# Shaping a nanobody against the flagellar protein FliT

The starting design is a 118-residue nanobody modelled against FliT from Dechloromonas agitata. Every structure and binding effect described here is a computed prediction, not a laboratory result.

Target sequence: MTPLALAREAACLSEEMVKLAHAQAWETLAETERRRAAVLARLSLDGLSDSATPEFVDLLKQIQRCDSDVRSHVEPWMASVKTLLAGLQSSTKPK

Starting nanobody: QVQLQESGGGLVQAGGSLRLSCAASGSILSLEDMGWYRQAPGKEREFVAAIRSDGSTNYADSVKGRFTISRDNAKNTVYLQMNSLKPEDTAVYYCAVLSFLNRDARYWGQGTQVTVSS

Predicted complex (target, then binder):
């Protein structure tokens, strides 16, 4: 796949992640994120044409905006889970 | 395939400084959360520092105020500035790409040795 096609797929998955985070569909969000991670692992600048570069950059910006939105929903949830787990255990090192 | 290559390790006296670099190929690091880990002989690999794609950072308590993680997106490179080094900082240092949701390390570099002499 071209860099542009991979970026389009990653952006599509990122928009799906936003919808899932808003719906608090945490399990499906995690599955969708794993699919996106596989696409992102293949994403590079190799073979990106000058004509495709403006759209490619816009897609990266879109992905970053989606990430910010998803984090704003996920992080309060994760903080609550960490607090519950800390109350059940004596200590947990961060990783 | 994502490949991470650490550099900048070496031998330094206690109180000295080193700057580690992690260069990536096969990935766009500006979209990734990145971390530094270290492993001393006979010990488990431990977290040192992380930087998120949005630029926010977090550190292990043992390195706060001495180490700084940063990113240069134009060079596709993550750095670890290590100041006020102590003998207990002696380890192999690893760069990693982190999972977006749970922050587990997904891909690892090969490591660079840091040795701090007293």
């Amino acid at each position: 796949m071209t860099p542009l096609a991979l970026a389009r797929e990653a952006a599509c998955l990122s928009e799906e992640m936003v919808k899932l985070a808003h719906a608090q569909a945490w399990e499906t969000l995690a599955e969708t994120e794993r699919r996106r991670a596989a696409v992102l692992a293949r994403l590079s600048l190799d073979g990106l044409s000058d004509s495709a570069t403006p759209e490619f950059v816009d897609l990266l910006k879109q992905i970053q905006r989606c990430d910010s939105d998803v984090r704003s929903h996920v992080e309060p949830w994760m903080a609550s889970v960490k607090t519950l787990l800390a109350g059940l255990q004596s200590s947990t090192k961060p990783k | 395939q994502v490949q991470l290559q650490e550099s900048g390790g070496g031998l330094v006296q206690a109180g000295g400084s080193l700057r580690l670099s992690c260069a990536a190929s096969g990935s766009i690091l500006s979209l990734e959360d990145m971390g530094w880990y270290r492993q001393a002989p006979g010990k488990e690999r431990e977290f040192v520092a992380a930087i998120r794609s949005d630029g926010s950072t977090n550190y292990a308590d043992s390195v706060k105020g001495r180490f700084t993680i940063s990113r240069d997106n134009a060079k596709n490179t993550v750095y670890l500035q290590m100041n006020s080094l102590k003998p207990e900082d002696t380890a192999v240092y690893y760069c990693a790409v982190l999972s977006f949701l749970n922050r587990d390390a997904r891909y690892w570099g090969q490591g660079t040795q840091v040795t701090v002499s007293s």

Residues are numbered sequentially along each chain, without an antibody numbering scheme. The nanobody's CDR3 residues F100 and L101 lie against the target's helices. Its D33 (CDR1), R52 and S53 (CDR2) gather around target R71, with R52 also reaching target E75. In CDR1, L31 rests on target Q64, and I28 on target L43, S44 and F56, the first two in a loop. Framework V2 meets target A41.

Each round mutates the template, the best design so far, and is compared with it. All mutations are in the nanobody.

## Round 1: A105P

Q: A105 in CDR3 has no steady contact with the target. What does proline do here?

A: It is predicted to stabilize the complex, and A105P enters the template. P105 makes no steady contact either, so the benefit may come from proline's ring restricting the loop's shape.

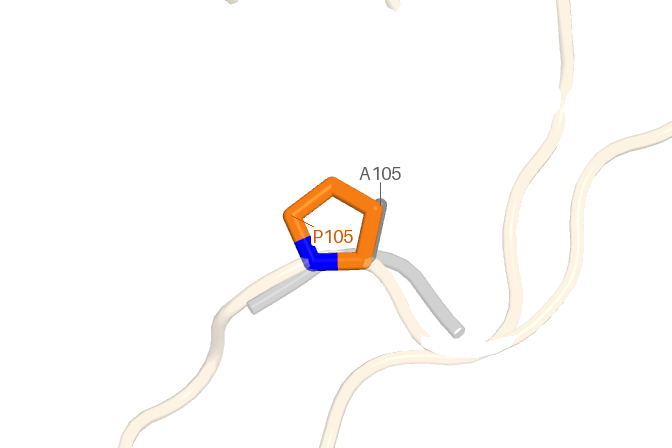
A105P, with no target residue close enough to draw; in close-ups the old side chain is gray, the new one orange and target residues blue. Here and below, any dashes link polar atoms that lie close in one sampled model; the text counts only contacts that most of the models share.

## Round 2: S27G/S30F/S53Y/L101P

Q: S27 (CDR1) shares a backbone hydrogen bond with target L43, and S30 (CDR1) grazes target Q64. S53 hydrogen-bonds to target R71, while L101 covers target L29, A30, E33 and V74. What if all four change?

A: The set is expected to hurt badly and is dropped. The model cannot place this variant reliably. Altered loop shapes or added bulk could be responsible, but no single mutation can be blamed.

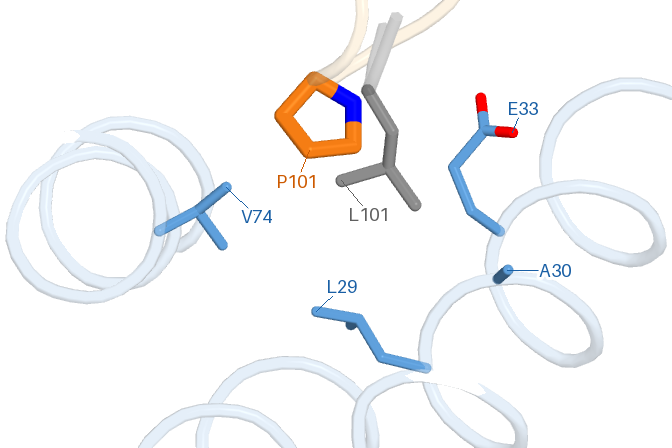
L101P with target L29, A30, E33 and V74.

## Round 3: F100I

Q: F100 spreads across target M17, E33, D67, V70 and R71. How does isoleucine compare?

A: Predicted stability is about the same, so the template keeps F100. I100 reaches only target D67 and R71. Nanobody L101 loses target V74, and R106 shifts from target A37 to R34. A smaller hydrophobic side chain apparently suffices.

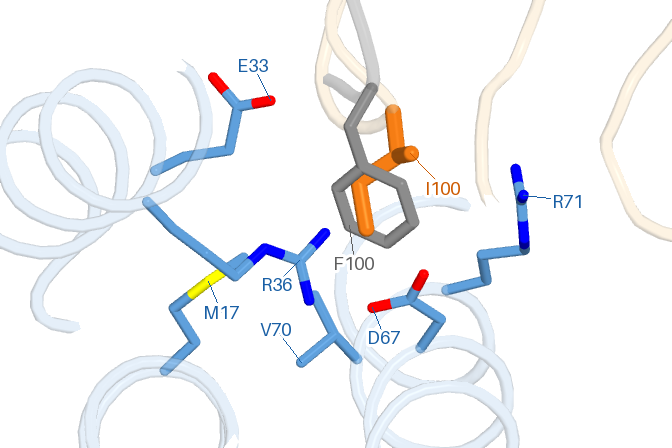
F100I with target M17, E33, R36, D67, V70 and R71.

## Round 4: S27V/R52E/S99R/R106K

Q: S27 bonds to the backbone of target L43, and R52 lies against target R71 while salt-bridging E75. In CDR3, S99 grazes target E33, and R106 salt-bridges E33 and rests on A37. How does replacing them together turn out?

A: It is predicted to destabilize the complex, and the template stands. E52 pairs with target R71 but sits near the like-charged E75. V27 and R99 make no steady contact, and K106 only brushes target A37. Nanobody V2 and I28 also lose packing. These losses probably outweigh the new pairings, though their shares are unknown.

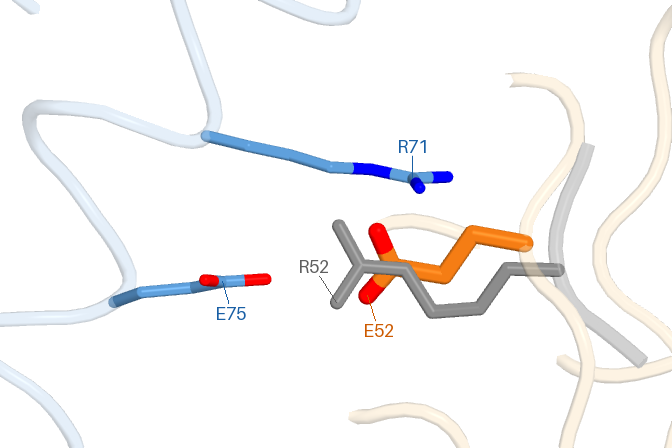
R52E with target R71 and E75.

## Round 5: G26V

Q: G26 in CDR1 skims the target from L40 through S44. What happens when it gains a side chain?

A: Valine is expected to hurt, so glycine stays. V26 only brushes target A41 and L43, and nanobody L31 loses target L60. Glycine's small size or backbone freedom may let CDR1 settle here.

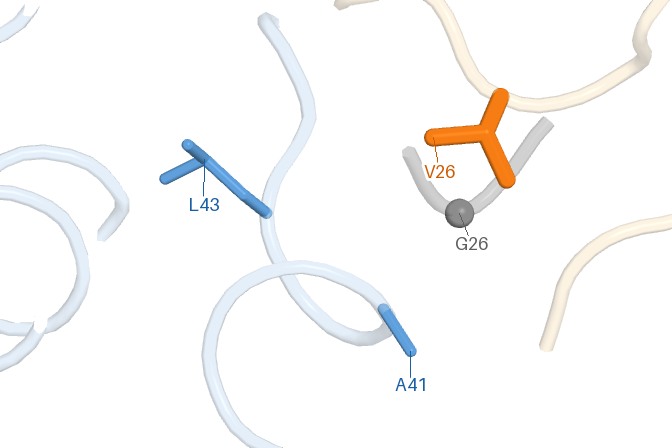
G26V with target A41 and L43.

## Round 6: D33N

Q: Nanobody D33 forms a salt bridge with target R71. What follows from a similar shape without the charge?

A: A large destabilization is predicted, and D33 is retained. N33 hardly reaches R71. Nanobody D54 picks up a salt bridge to that arginine without rescuing the design, which suggests that the exact placement of the negative charge matters.

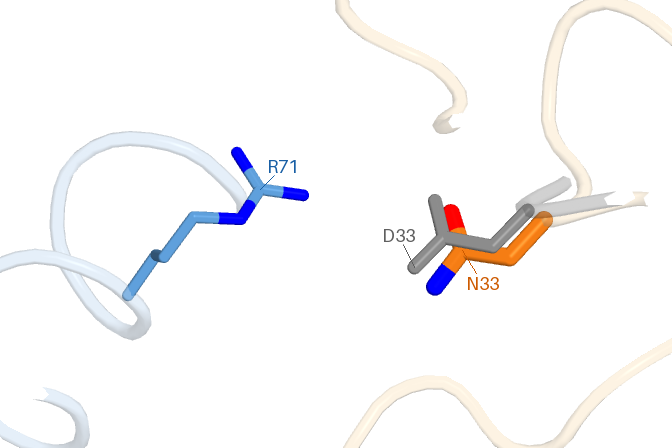
D33N with target R71.

## Round 7: S27A

Q: S27 hydrogen-bonds to target L43, backbone to backbone. What is the effect of removing its hydroxyl?

A: Little change is expected, and serine remains. A27 only grazes target L40 and L43, and nanobody I28 loses target S44. A new backbone bond between nanobody Q1 and target A41 may compensate.

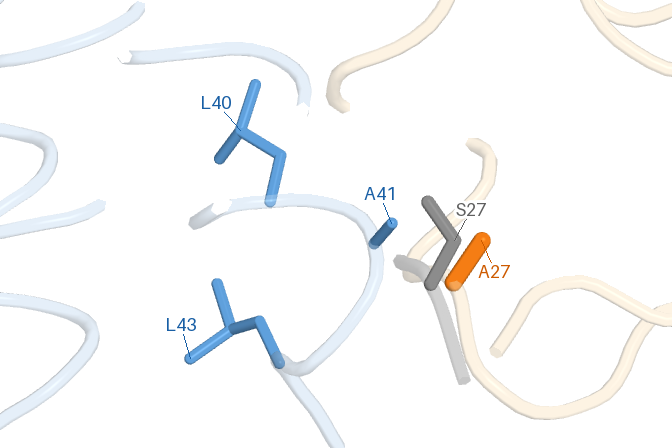
S27A with target L40, A41 and L43.

## Round 8: L31N

Q: L31 sits against target L60 and Q64. How does asparagine fare there?

A: It is predicted to destabilize the complex severely and is discarded. No dependable binding arrangement emerges. Asparagine is near leucine in size but polar, so the position probably needs a hydrophobic surface.

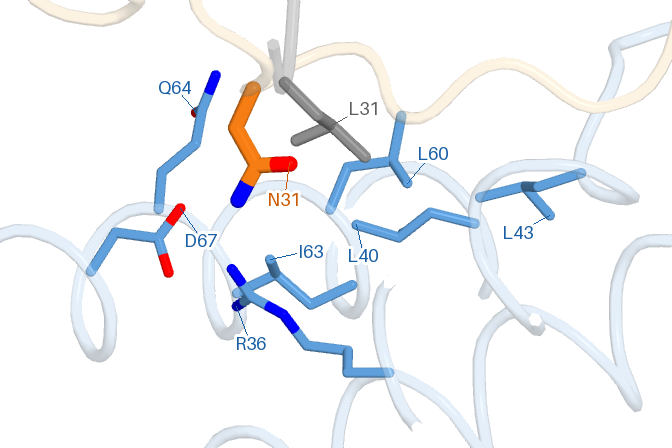
L31N laid onto the earlier design's pose, with target R36, L40, L43, L60, I63, Q64 and D67.

## Round 9: F100D

Q: F100 contacts target M17, E33, D67, V70 and R71. What does aspartate do among them?

A: This mutation is expected to hurt greatly, leaving the template unchanged. The variant's position on the target becomes uncertain. Since isoleucine is tolerated, the likely problem is replacing hydrophobic packing with a negative charge beside target E33 and D67.

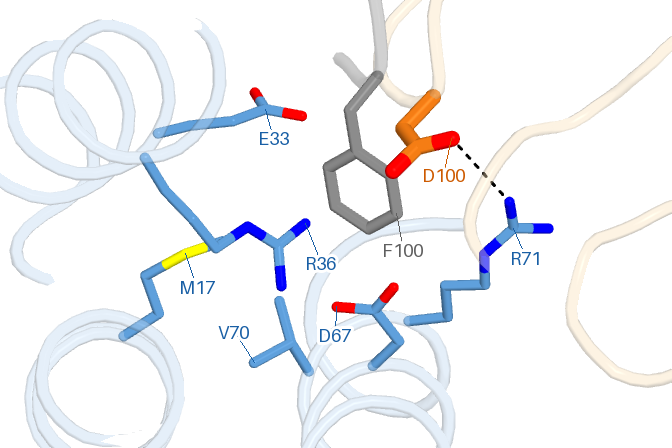
F100D with target M17, E33, R36, D67, V70 and R71.

## Round 10: L101I

Q: L101 nestles against target L29, A30, E33 and V74. What about its isomer?

A: The prediction is a less stable complex, so leucine stays. I101 loses target A30 and keeps the other three, while nanobody R103 gains a salt bridge to target E75. Branching closer to the backbone seems to fit this patch less well.

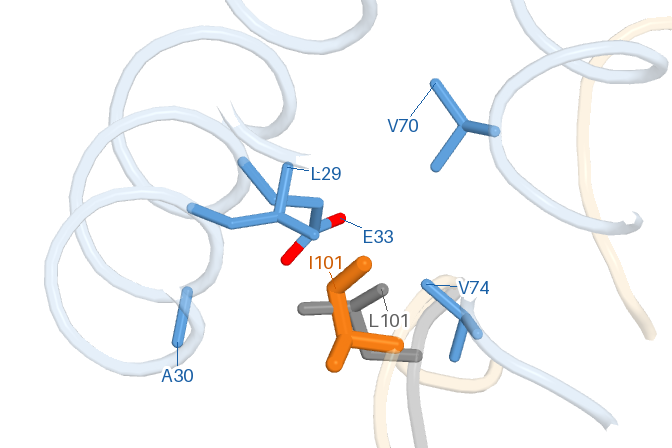
L101I with target L29, A30, E33, V70 and V74.

## Round 11: G26L/S30E/S53Y/Y107M

Q: G26 skims target L40 through S44, S30 grazes target Q64, and S53 bonds to target R71. Y107 in CDR3 lightly touches target A37 and A41. What comes of changing them together?

A: Strong destabilization is predicted, and none is kept. The model finds no trustworthy placement. G26L is a suspect given round 5, as is S53Y, shared with round 2, but neither is tested alone.

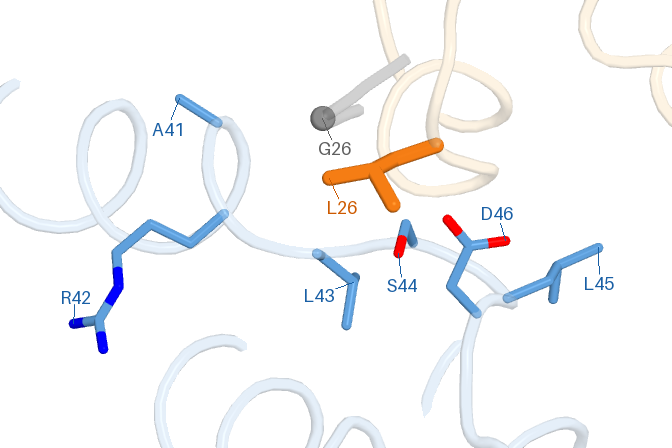
G26L laid onto the earlier design's pose, with target A41, R42, L43, S44, L45 and D46.

## Round 12: Y107F

Q: Y107 has only light contact with target A37 and A41. Does its hydroxyl matter?

A: Removing it is expected to hurt, so tyrosine is retained. F107 has no steady contact, and two links disappear: nanobody S53 to target R71, and nanobody R106 to target E33. The hydroxyl may help position CDR3 indirectly.

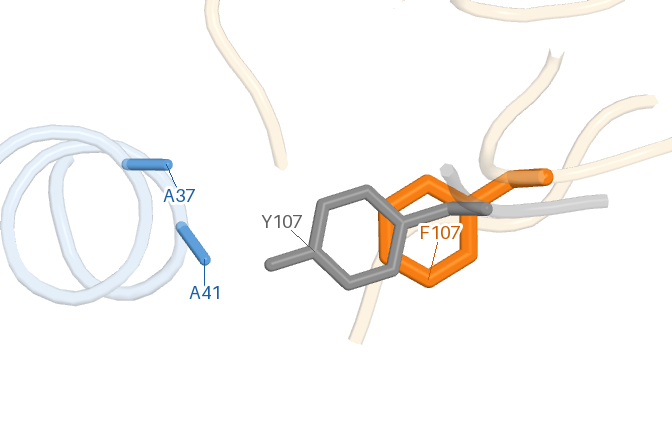
Y107F with target A37 and A41.

## Round 13: E32Q

Q: E32 in CDR1 just brushes target L40. What happens when it is made neutral?

A: The change is expected to help, and E32Q joins A105P in the template. Q32 only grazes target L40 and A41, but other contacts form. Nanobody V2 and I28 gain backbone bonds to target A41 and L43 respectively, and S27 settles on A41, although L31 loses target L60. Removing a charge beside nonpolar residues plausibly lets CDR1 sit closer.

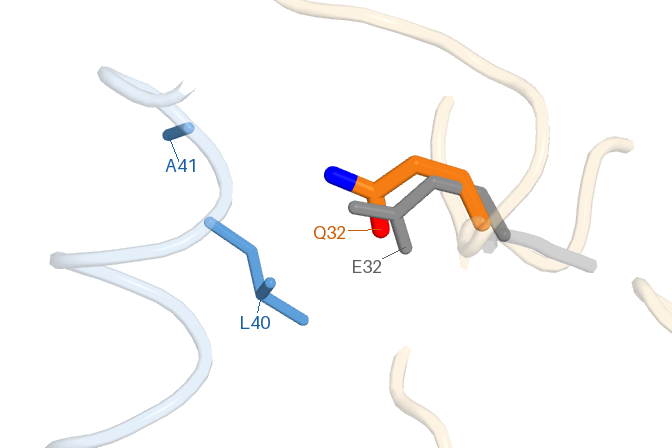
E32Q with target L40 and A41.

## Round 14: N102T

Q: N102 in CDR3 makes no lasting contact with the target. What does threonine change?

A: It is predicted to be roughly neutral and is not adopted. T102 also stays clear of the target, which may explain the tolerance. Nanobody I28 loses target L45 at no evident cost.

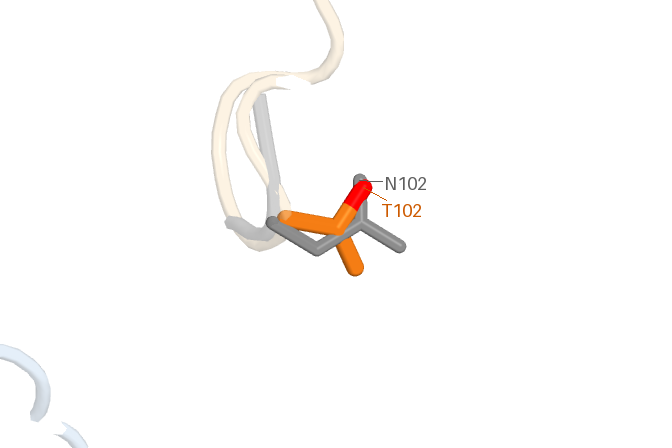
N102T, with no target residue close enough to draw.

## Round 15: R103L

Q: R103 in CDR3 salt-bridges target E75 but lies near the positive target R71. How does leucine compare?

A: The swap is expected neither to help nor to hurt, so the template stands. L103 makes no steady contact. Nanobody D54 gains a salt bridge to target R71, and R106 packs against target R34. Losing an attraction and a repulsion together may roughly cancel out.

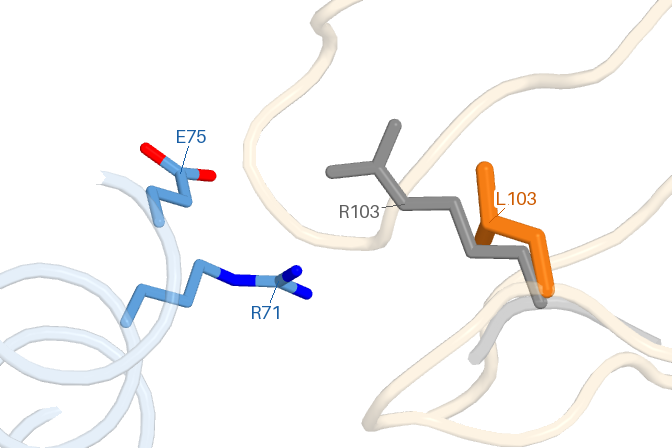
R103L with target R71 and E75.

## Round 16: S30I/S56G/N102T/R103L

Q: S30 grazes target Q64, S56 (CDR2) and N102 have no steady contact, and R103 pairs with target E75 near R71. What do these four mutations do together?

A: They are predicted to stabilize the complex, and all enter the template. I30 lightly touches target L60 and Q64, while the other three make no steady contact. Nanobody S27 gains a hydrogen bond to the backbone of target L43. N102T and R103L are each neutral alone, so the gain could come from S30I, S56G or the combination.

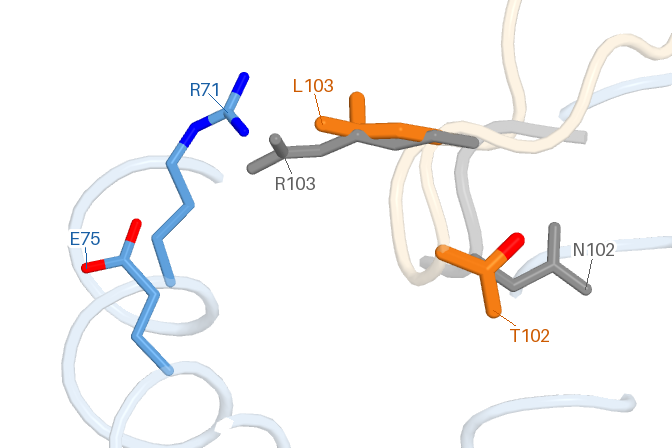
R103L and N102T with target R71 and E75.

## Round 17: R52W

Q: R52 lies along target R71 and salt-bridges target E75. How does a large aromatic ring fare instead?

A: Tryptophan is expected to hurt, and R52 stays. W52 meets target K82, and nanobody framework residues Y37 and F47 pick up target L85, A86 and T92 between them. Meanwhile nanobody S27, S53 and L101 each lose a contact. The binder appears to shift, and the new packing seemingly cannot replace the original links.

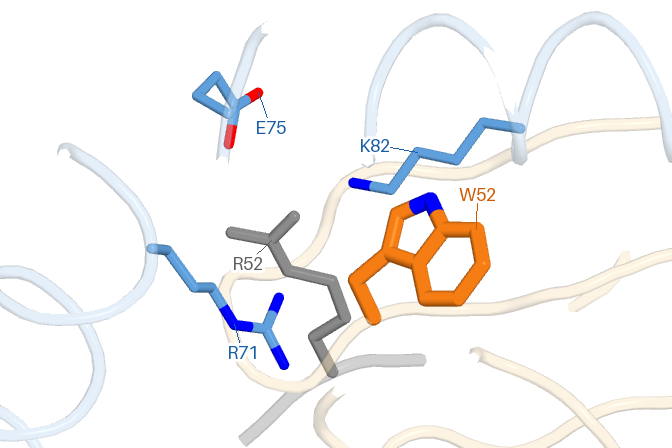
R52W with target R71, E75 and K82.

## Round 18: S99R

Q: S99 makes glancing contact with target E33. What does a positive side chain do near that acid?

A: Destabilization is predicted, so serine remains. R99 forms no steady contact, let alone a salt bridge. Nanobody V2 loses its hold on target A41, and S27 trades its bond to the target's L40 backbone for one to A41. Arginine's bulk may disturb how the binder sits.

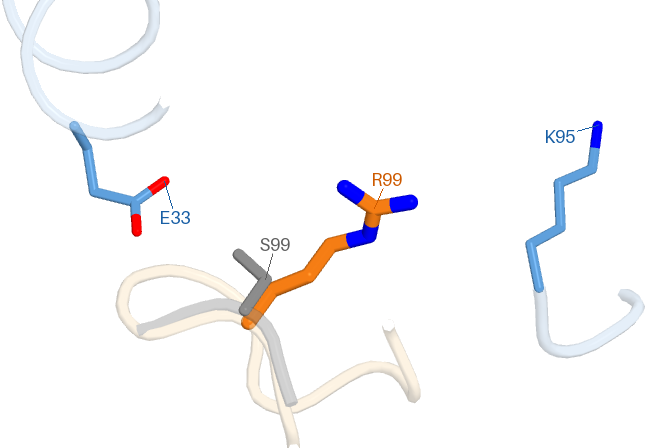
S99R with target E33 and K95.

## Round 19: L31G

Q: L31 now packs against target I63 and Q64. What if its side chain is removed?

A: This is expected to hurt a great deal, and leucine is kept. G31 only grazes target D67. Nanobody V2 loses packing on target A41, and S27 loses its bonds to target L40 and L43. Together with L31N, this suggests that leucine is a hydrophobic anchor for CDR1.

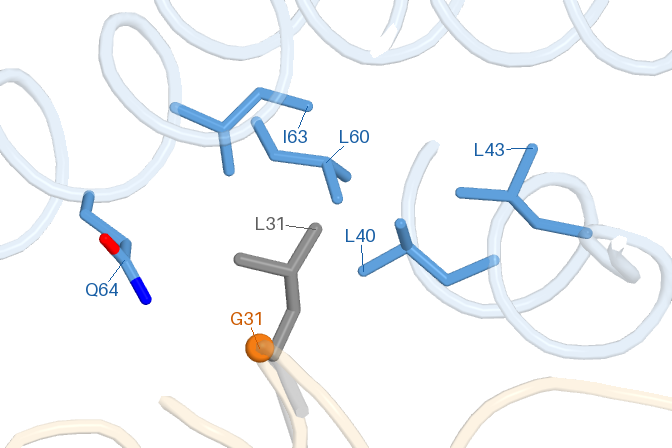
L31G with target L40, L43, L60, I63 and Q64.

## The resulting design

The best design is the template from round 16, carrying S30I/E32Q/S56G/N102T/R103L/A105P. It is predicted to form a far more stable complex than the start, with a confidently modelled interface.

Final nanobody: QVQLQESGGGLVQAGGSLRLSCAASGSILILQDMGWYRQAPGKEREFVAAIRSDGGTNYADSVKGRFTISRDNAKNTVYLQMNSLKPEDTAVYYCAVLSFLTLDPRYWGQGTQVTVSS

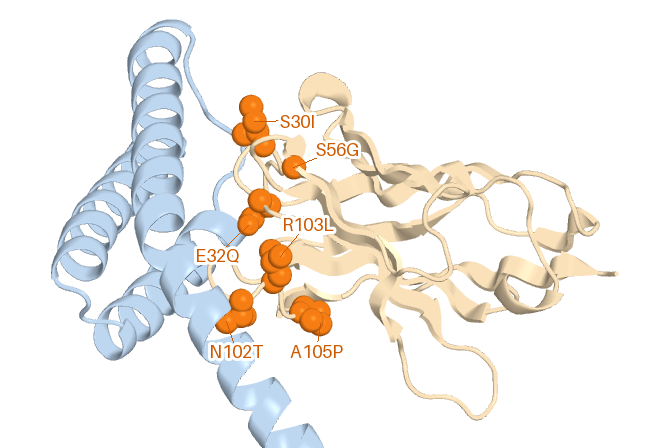
The whole final complex, with the target pale blue, the nanobody pale orange and side chains that differ from the start as orange spheres.

## What FliT wants from a binder

The predictions favor hydrophobic side chains at three nanobody positions. Leucine suits position 31, against target I63 and Q64, and position 101, against target L29, A30, E33 and V74. Position 100 accepts phenylalanine or isoleucine beside target D67 and R71.

Around target R71, they favor the nanobody's acidic D33, accompanied by S53 and D54, with R52 bridging to target E75. Nanobody R106 pairs with target E33, and tyrosine is preferred to phenylalanine at 107.

Along target L40 to L45, nanobody V2, S27 and I28 supply packing and hydrogen bonds to the backbone. The models prefer glycine at nanobody position 26 and neutral glutamine at 32, as well as proline at 105 in CDR3. None of the retained mutations makes a firm contact itself, so they may work by seating the existing anchors better.

The predictions argue against a polar or missing side chain at nanobody position 31, an acid at 100, losing the charge at 33, isoleucine at 101, and added bulk at 26, 52 or 99.